Minibinder variants against bacterial single-stranded DNA-binding protein

Target sequence: MASRSWNKAELIGNLTRDPELRYTPSGAAVCTFSIATNRSYVTDGEKKEEVDFHRIVAWNKLGELCNQLLKKGNRVFVSGRIQTRSWEGQDGQQRQTTEIVIDDMILLTSRGIDAATEEARPANKTTSERSGADEVPARETPEPQEVVNEDDLPF

Starting binder sequence: SSEAEEARARGRLIRHMLRRYRGPMIEAAAEIRRKYGLSERNYQELRRRFLRKMLRLSLEEIVAAARNFYEVMRELAEELLAEQ

Predicted starting complex, target first:
């Protein structure tokens, strides 16, 4: 029996540029973006900082969601698997690209959500749906999704 | 402010982890309650201790705690009972 493996990567970092969305010939959505992760440490009493860059790939509905929600500078959590693919460059040299193919993403920056909310006026809203004199004001503030209390616990 | 942004990021991540691991968390909490014979009062205090712990963790620690939920709850339950 072939041995089983475990391949998982989880990252929290910031996008280095806007995502790029493409479609394969079969119609599958592919979203790619890069995130930066920083680390700090002290050596000889001096603070040092280093940055690593990671290529992220998201497929299908998750890929479309990433492209819709994420922008340069956004902070995100992603989870997935590490994948290295080989390919031949135009010069005939074998090359390798290491990517993280994700199955989970959560936007941690509220500013991106605020921008999407302000832009999301439905195009097909053609009738006045005012509720009489007690008119509900347009929702201009984001939901307070940051508050966690005991009611949020599933157990 | 930057501190407020970090707090908001923490809340978003905690809520995400609670939703993502909902099923396993329900099962693990039930097992912990049974294993230690927790009264309703002790179980509610355990839940409060878990929440307080998550709210003080770094983002990376929140992810780790969610993935290692059974052990986190076991340790909190043992600490709670040791105080009684």
């Amino acid at each position: 029996m072939a041995s089983r493996s475990w391949n998982k990567a989880e990252l929290i970092g910031n996008l280095t540029r806007d995502p790029e969305l493409r479609y394969t010939p079969s119609g599958a959505a592919v979203c790619t973006f890069s995130i930066a992760t920083n680390r700090s440490y002290v050596t000889d009493g001096e603070k040092k900082e280093e940055v690593d860059f990671h290529r992220i790939v998201a497929w299908n509905k998750l890929g479309e969601l990433c492209n819709q929600l994420l922008k340069k500078g956004n902070r995100v959590f992603v989870s997935g698997r590490i994948q290295t693919r080989s390919w031949e460059g135009q010069d005939g040299q074998q090359r390798q690209t290491t990517e993280i193919v994700i199955d989970d993403m959560i936007l941690l920056t509220s500013r991106g959500i605020d921008a999407a909310t302000e832009e999301a006026r439905p195009a097909n809203k053609t009738t006045s749906e005012r509720s009489g004199a007690d008119e509900v004001p347009a929702r201009e503030t984001p939901e307070p999704q940051e508050v966690v209390n005991e009611d949020d616990l599933p157990f | 402010s930057s501190e407020a942004e970090e707090a908001r990021a923490r809340g978003r991540l905690i809520r995400h982890m609670l939703r993502r691991y909902r099923g396993p968390m329900i099962e693990a909490a039930a097992e912990i309650r049974r294993k230690y014979g927790l009264s309703e009062r002790n179980y509610q205090e355990l839940r409060r201790r878990f929440l307080r712990k998550m709210l003080r963790l770094s983002l990376e620690e929140i992810v780790a705690a969610a993935r290692n939920f059974y052990e986190v709850m076991r340790e909190l339950a043992e600490e709670l009972l040791a105080e009684q």

All structures and binding outcomes here are predicted by computation, and none has been measured.

Variant 1 is G11H+R20L. Binder G11 only grazes target E146 and V148, while binder R20 forms a salt bridge with target D104 but lies near the positive target K8. The variant looks like a better predicted binder than the start and becomes the working design. In a shifted pose, H11 rests on target V147 and V148 and hydrogen-bonds to the V148 backbone, and L20 meets target E10 and F77. Binder R12 takes over the bridge to target D104. Added packing and relief of charge repulsion may both help.

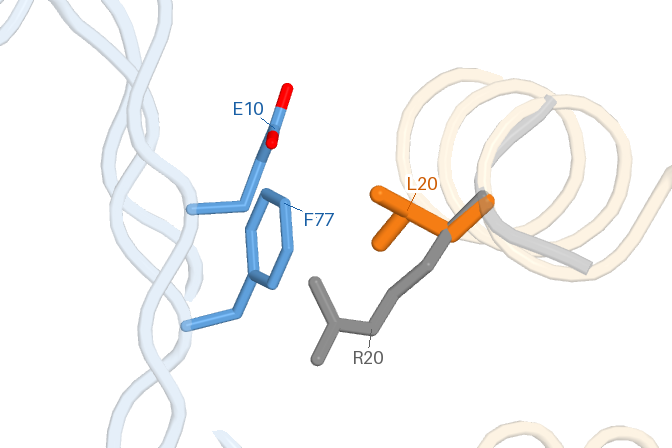
R20L with target E10 and F77, the old binder overlaid on the new pose, with the old side chain gray, the new orange and target residues blue. The close-ups each come from a single predicted structure, whose polar contacts are dashed; the text follows the consensus of the predictions, so the two can differ.

Variant 2 is H16Y+I26M+R67Q. Binder H16 touches target F77 and hydrogen-bonds to target D104, I26 contacts target P154, and R67 sits near target R75. Benchmarked against the working design, the variant ranks higher for predicted binding, and all three replacements carry forward. Y16 keeps the histidine's contacts and adds target S79 and I106, M26 stays on target P154, and Q67 has no stable contact. The broader ring and the removal of a like-charge pair are both plausible contributors.

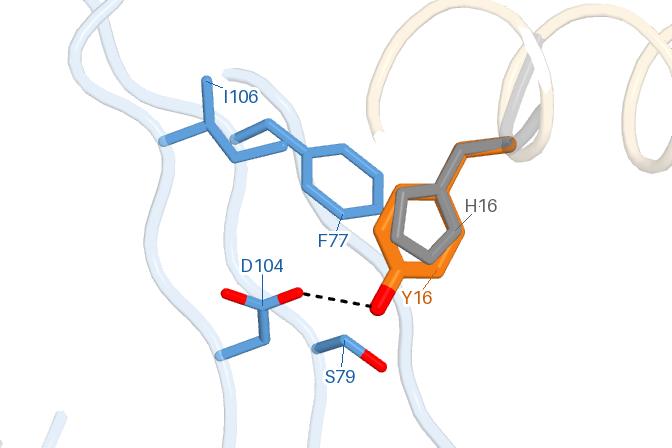
H16Y with target F77, S79, D104 and I106.

Variant 3 is R8E+E60G. Binder R8 brushes target E146, and E60, in helix 3, lies against target L108 and T109. With the working design as the baseline, the pair sharply lowers predicted affinity and is dropped. E8 hydrogen-bonds to target S110, and G60 scarcely reaches target I12. The pose moves, separating binder R12 from target D104 and I106. Glycine may cost both packing and helix stability, though the charge reversal could also matter.

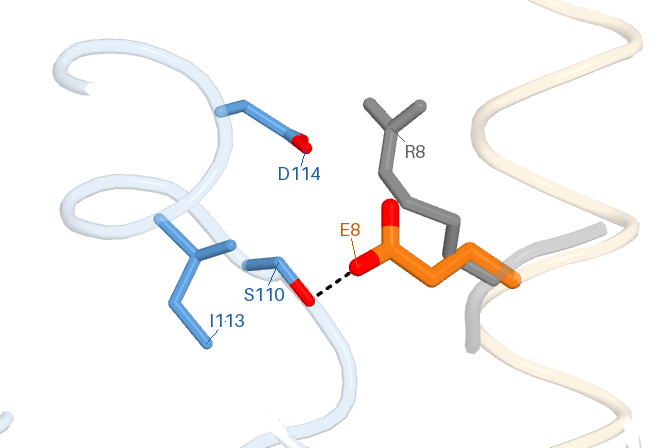
R8E with target S110, I113 and D114.

Variant 4 is L13I+R47M. Binder L13 sits among target F77, I106 and L108. Binder R47, in helix 2, forms a salt bridge with target E150, hydrogen-bonds to the target backbone at E150 and F155, and leans on target L153 and F155. The variant looks like a far worse predicted binder than the working design and is set aside. No reliable pose emerges. Methionine cannot make arginine's polar contacts, a likely cost, but L13I may contribute.

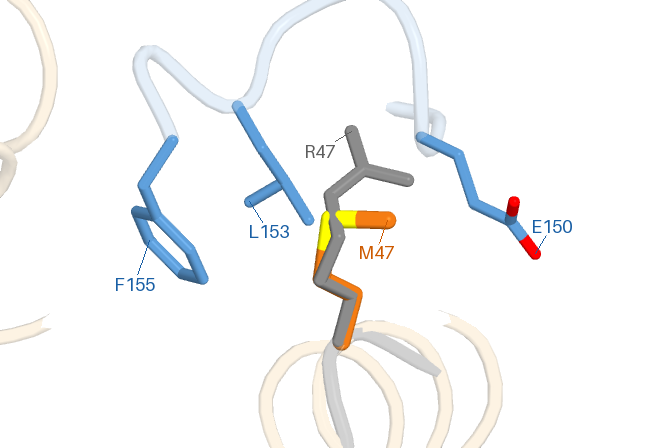
R47M overlaid on the earlier pose, with target E150, L153 and F155.

Variant 5 is H11E+L51D. Binder H11 lies along target E146 to V148, and L51 covers target V148 to E150. Against the working design, the variant ranks far lower for predicted binding and is not kept. Its placement is too uncertain to assign contacts. Two new carboxylates facing this acidic stretch probably bring repulsion while giving up packing on target V148.

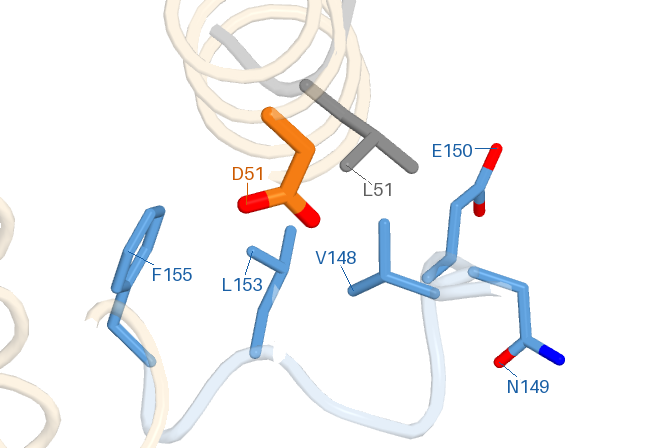
L51D overlaid on the earlier pose, with target V148, N149, E150, L153 and F155.

Variant 6 is R8D+R12Q+L51F. Binder R8 grazes target E146, R12 engages target D104 and I106, and L51 covers target V148 to E150. Relative to the working design, these replacements greatly lower expected affinity and are discarded. The complex cannot be modelled with confidence. Losing two arginines near acidic target residues may be responsible, as may crowding by phenylalanine.

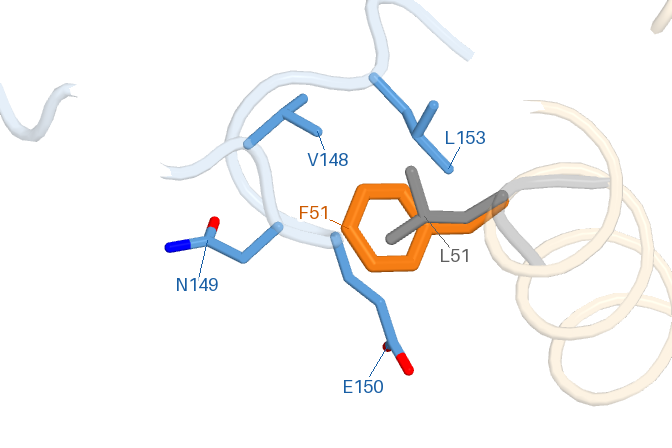
L51F overlaid on the earlier pose, with target V148, N149, E150 and L153.

Variant 7 is L13I+L18Y, both in helix 1. Binder L13 contacts target F77, I106 and L108, and L18 contacts target D152, L153 and P154. The variant looks like a worse predicted binder, so the working design stays. Both new residues keep those partners, but binder M25 leaves target F155, M26 leaves target P154, and R47 loses its bridge to target E150. The bulkier tyrosine may nudge the target's tail away from these neighbors.

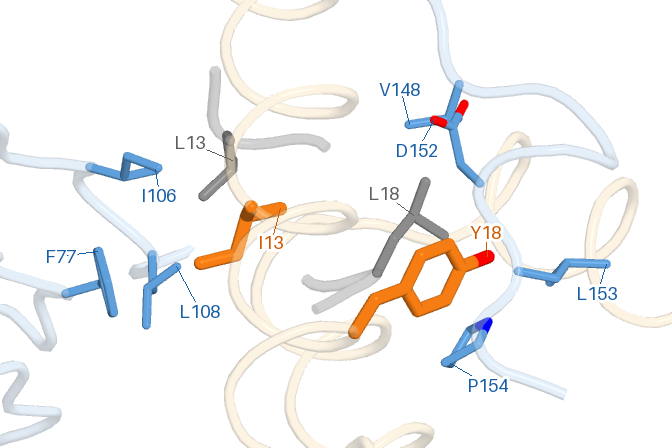
L18Y and L13I with target F77, I106, L108 and D152 to P154.

Variant 8 is E3L+R8L+E60R. Binder E3 has no stable contact, R8 skims target E146, and E60 touches target L108 and T109. Benchmarked against the working design, the variant ranks much lower for computed binding and is dropped. L8 meets target S110 and E146, while L3 and R60 find no steady partner. The pose shifts and binder R12 loses target D104 and I106, as in variant 3. This suggests that R8, E60 or both help maintain the binder's orientation.

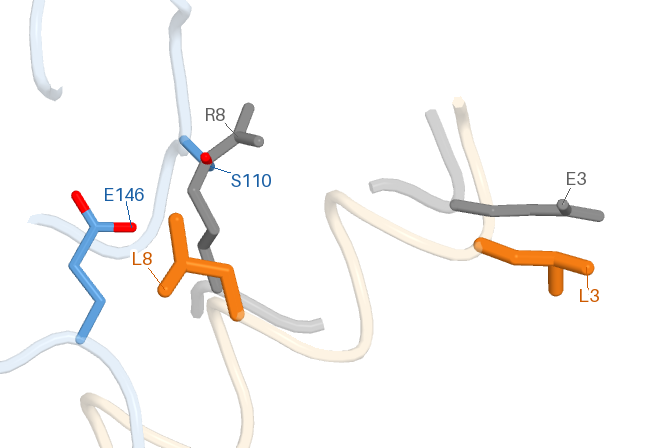
R8L and E3L with target S110 and E146.

Variant 9 is L20V+F69L. Binder L20 rests on target E10, and F69, in helix 4, on target F155. With the working design as the baseline, the pair steeply lowers modelled affinity and is not adopted. Neither smaller side chain holds a target contact, and in the altered pose binder R12 loses target D104. Both positions may need the reach of the larger residue.

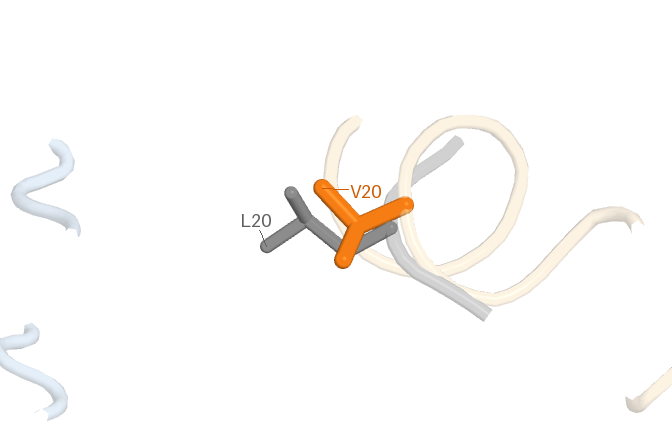
L20V, with no target residue close enough to draw.

Variant 10 is E5H+P24E. Neither of these binder residues in helix 1 has a steady target contact. The variant looks like a better predicted binder than the working design and takes its place. H5 and E24 also lack stable contacts, so the interface does not explain the gain. Removing a proline may favor the helix that carries much of the binding surface.

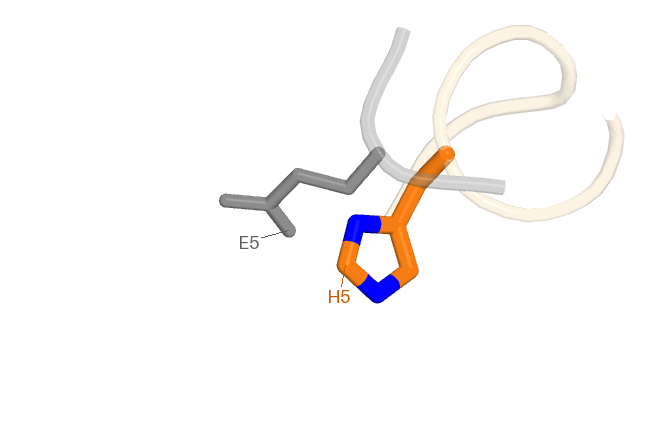
E5H, with no target residue near enough to show.

Variant 11 is Y16F+L18F. Binder Y16 spans target F77, S79, D104 and I106, hydrogen-bonding to the aspartate, and L18 touches target D152 to P154. Against the working design, the variant ranks far lower for predicted binding and is discarded. F16 now contacts target E10, I12 and F77. F18 keeps the leucine's partners, but binder M25 and M26 lose the same contacts as in variant 7. The missing hydroxyl and an oversized residue at 18 may both hurt.

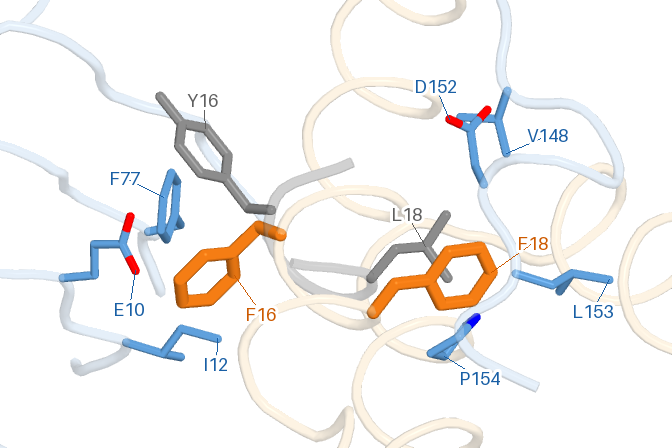
Y16F and L18F with target E10, I12, F77 and D152 to P154.

Variant 12 is F50E+L59F. Binder F50 lies against target L153 and F155, and L59 against target L108. Relative to the working design, the pair greatly lowers predicted affinity and is set aside. E50 retains only target F155, and F59 still meets target L108. The pose changes, breaking the bonds from binder R12 and Y16 to target D104. A carboxylate probably suits the tail's hydrophobic end poorly, and added bulk at 59 may compound this.

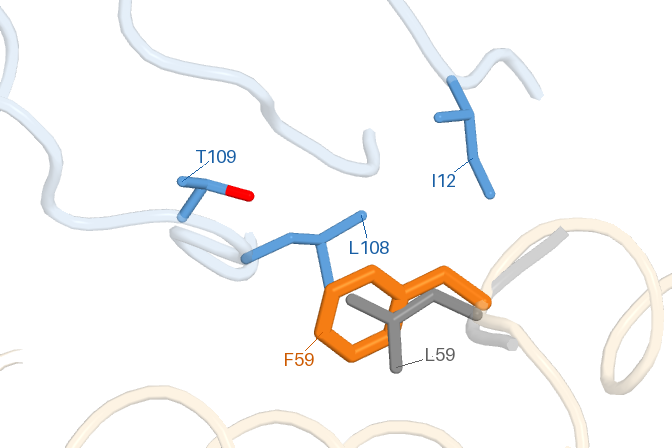
L59F with target I12, L108 and T109.

Variant 13 is Y16R+L20N. Binder Y16 covers target F77, S79, D104 and I106, and L20 touches target E10. The variant looks like a worse predicted binder than the working design and is not kept. R16 forms salt bridges with target E10 and D104 and a hydrogen bond with target S79, but approaches target K8. N20 hydrogen-bonds to target E10, and binder L13 leaves target F77. The new polar bonds apparently fail to offset repulsion and lost packing.

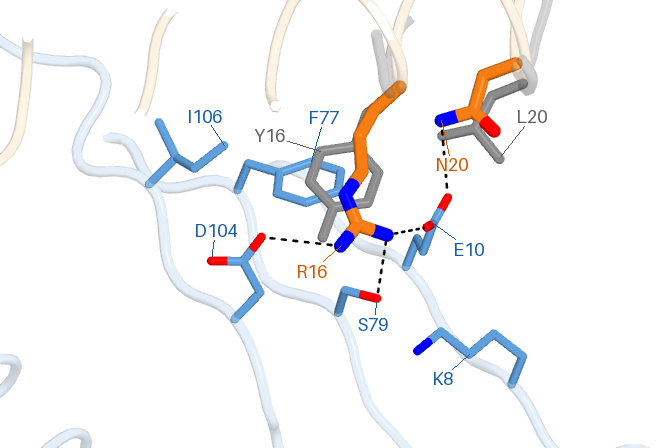
Y16R and L20N with target K8, E10, F77, S79, D104 and I106.

Variant 14 is R15K+L59I. Binder R15 hydrogen-bonds to the target backbone at Q145 and V147, rests on target V148 and forms a salt bridge with target D152. Binder L59 touches target L108. Benchmarked against the working design, the variant ranks far lower for modelled binding and is dropped. K15 keeps the backbone bonds but loses the bridge. I59 stays on target L108, though binder E60 and V63 lose contacts with that loop. Arginine's forked head may be needed to hold several partners, and branched isoleucine may disturb helix 3.

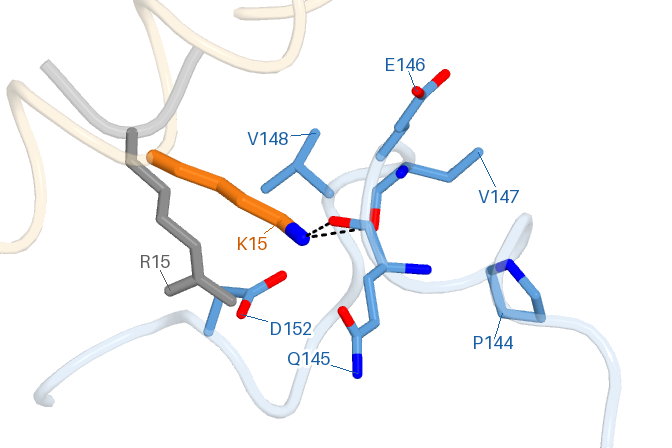
R15K with target P144 to V148 and D152.

Variant 15 is R19E+L59R. Binder R19 forms a salt bridge with target E10, and L59 contacts target L108. With the working design as the baseline, the pair sharply lowers expected affinity and is discarded. E19 has no lasting contact, while R59 still lies against target L108. Likely costs are the reversed charge facing target E10 and a new charge at a hydrophobic contact.

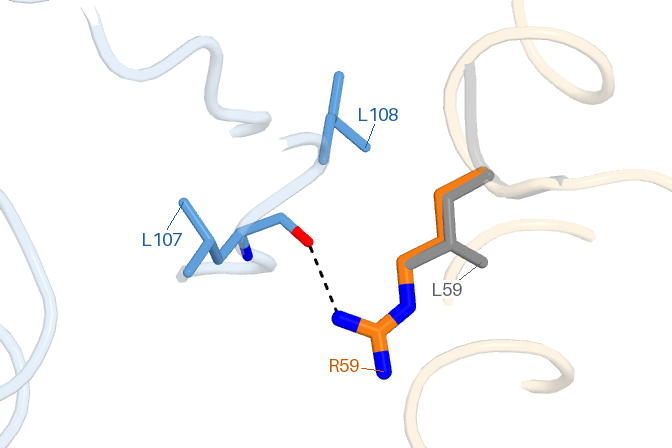
L59R with target L107 and L108.

Variant 16 is H11Q+Y16H. Binder H11 follows target E146 to V148, and Y16 spans target F77, S79, D104 and I106. The variant looks like a worse predicted binder, leaving the working design unchanged. Q11 preserves the backbone bond to target V148 but loses target E146. H16 keeps only target F77 and D104. Both hydrogen bonds survive, so reduced packing is the likelier cause, consistent with variant 2.

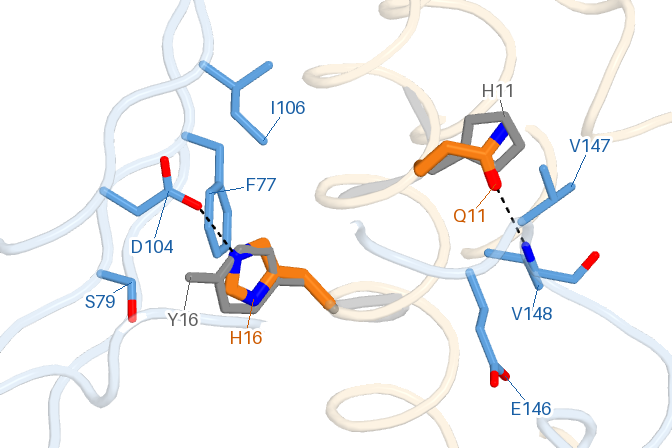
Y16H and H11Q with target F77, S79, D104, I106 and E146 to V148.

Variant 17 is I14M+M25S. Binder I14 touches target V148, and M25 touches target P154 and F155. Against the working design, the variant ranks lower for predicted binding and is not adopted. M14 has no steady contact, and S25 reaches only target F155. Target V148 also loses its hydrogen bond with binder H11 and its contact with binder L51. Thinner packing at two points probably loosens the hold on the tail.

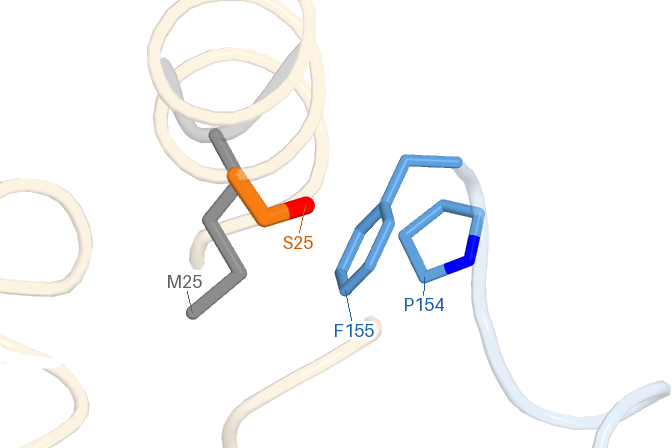
M25S with target P154 and F155.

The best design overall is variant 10, which carries E5H+G11H+H16Y+R20L+P24E+I26M+R67Q. It ranks far above the start for predicted binding, and its interface is modelled with confidence.

Final binder sequence: SSEAHEARARHRLIRYMLRLYRGEMMEAAAEIRRKYGLSERNYQELRRRFLRKMLRLSLEEIVAAAQNFYEVMRELAEELLAEQ

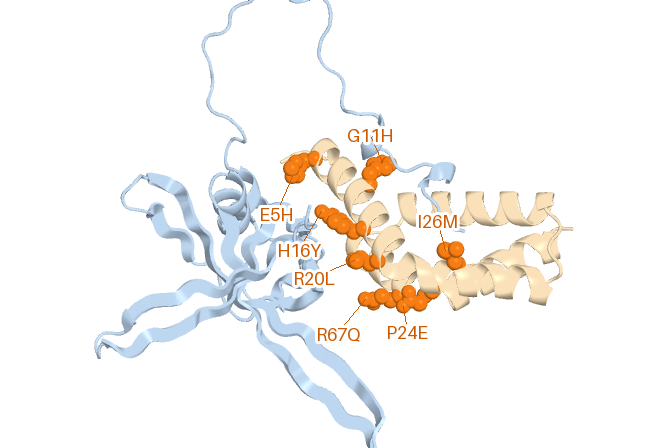
The final complex, with the target pale blue, the binder pale orange and side chains that differ from the start as orange spheres.

The predictions favor a binder that holds both the target's strand surface and its acidic tail. Every variant combines replacements, so preferences at single positions are inferences. On the strands and adjoining loop, binder L13, M17, L59 and V63 supply hydrophobic cover for target I12, F77, I106 and L108. Binder position 16 appears best served by tyrosine, which offers both a broad ring and a hydrogen bond. Binder arginines at 12 and 19 pair with target D104 and E10, while leucine is favored at 20.

Along the tail, the predictions favor binder R15 and R47 for hydrogen bonds to the backbone, and binder H11, I14 and L51 around target V148. Target L153, P154 and F155 call for a largely hydrophobic cradle, built from binder L18, M25, M26, Y43, F50, F69 and M73. Away from the contacts, a helix 1 without proline may help. The predictions argue against acidic residues at binder positions 11, 19, 50 and 51, aromatic rings at 18, smaller side chains at 20, 25 and 69, and loss of the interface arginines. Binder R8, L59 and E60 also seem best left alone, since every variant that changes one of them is predicted to bind far worse.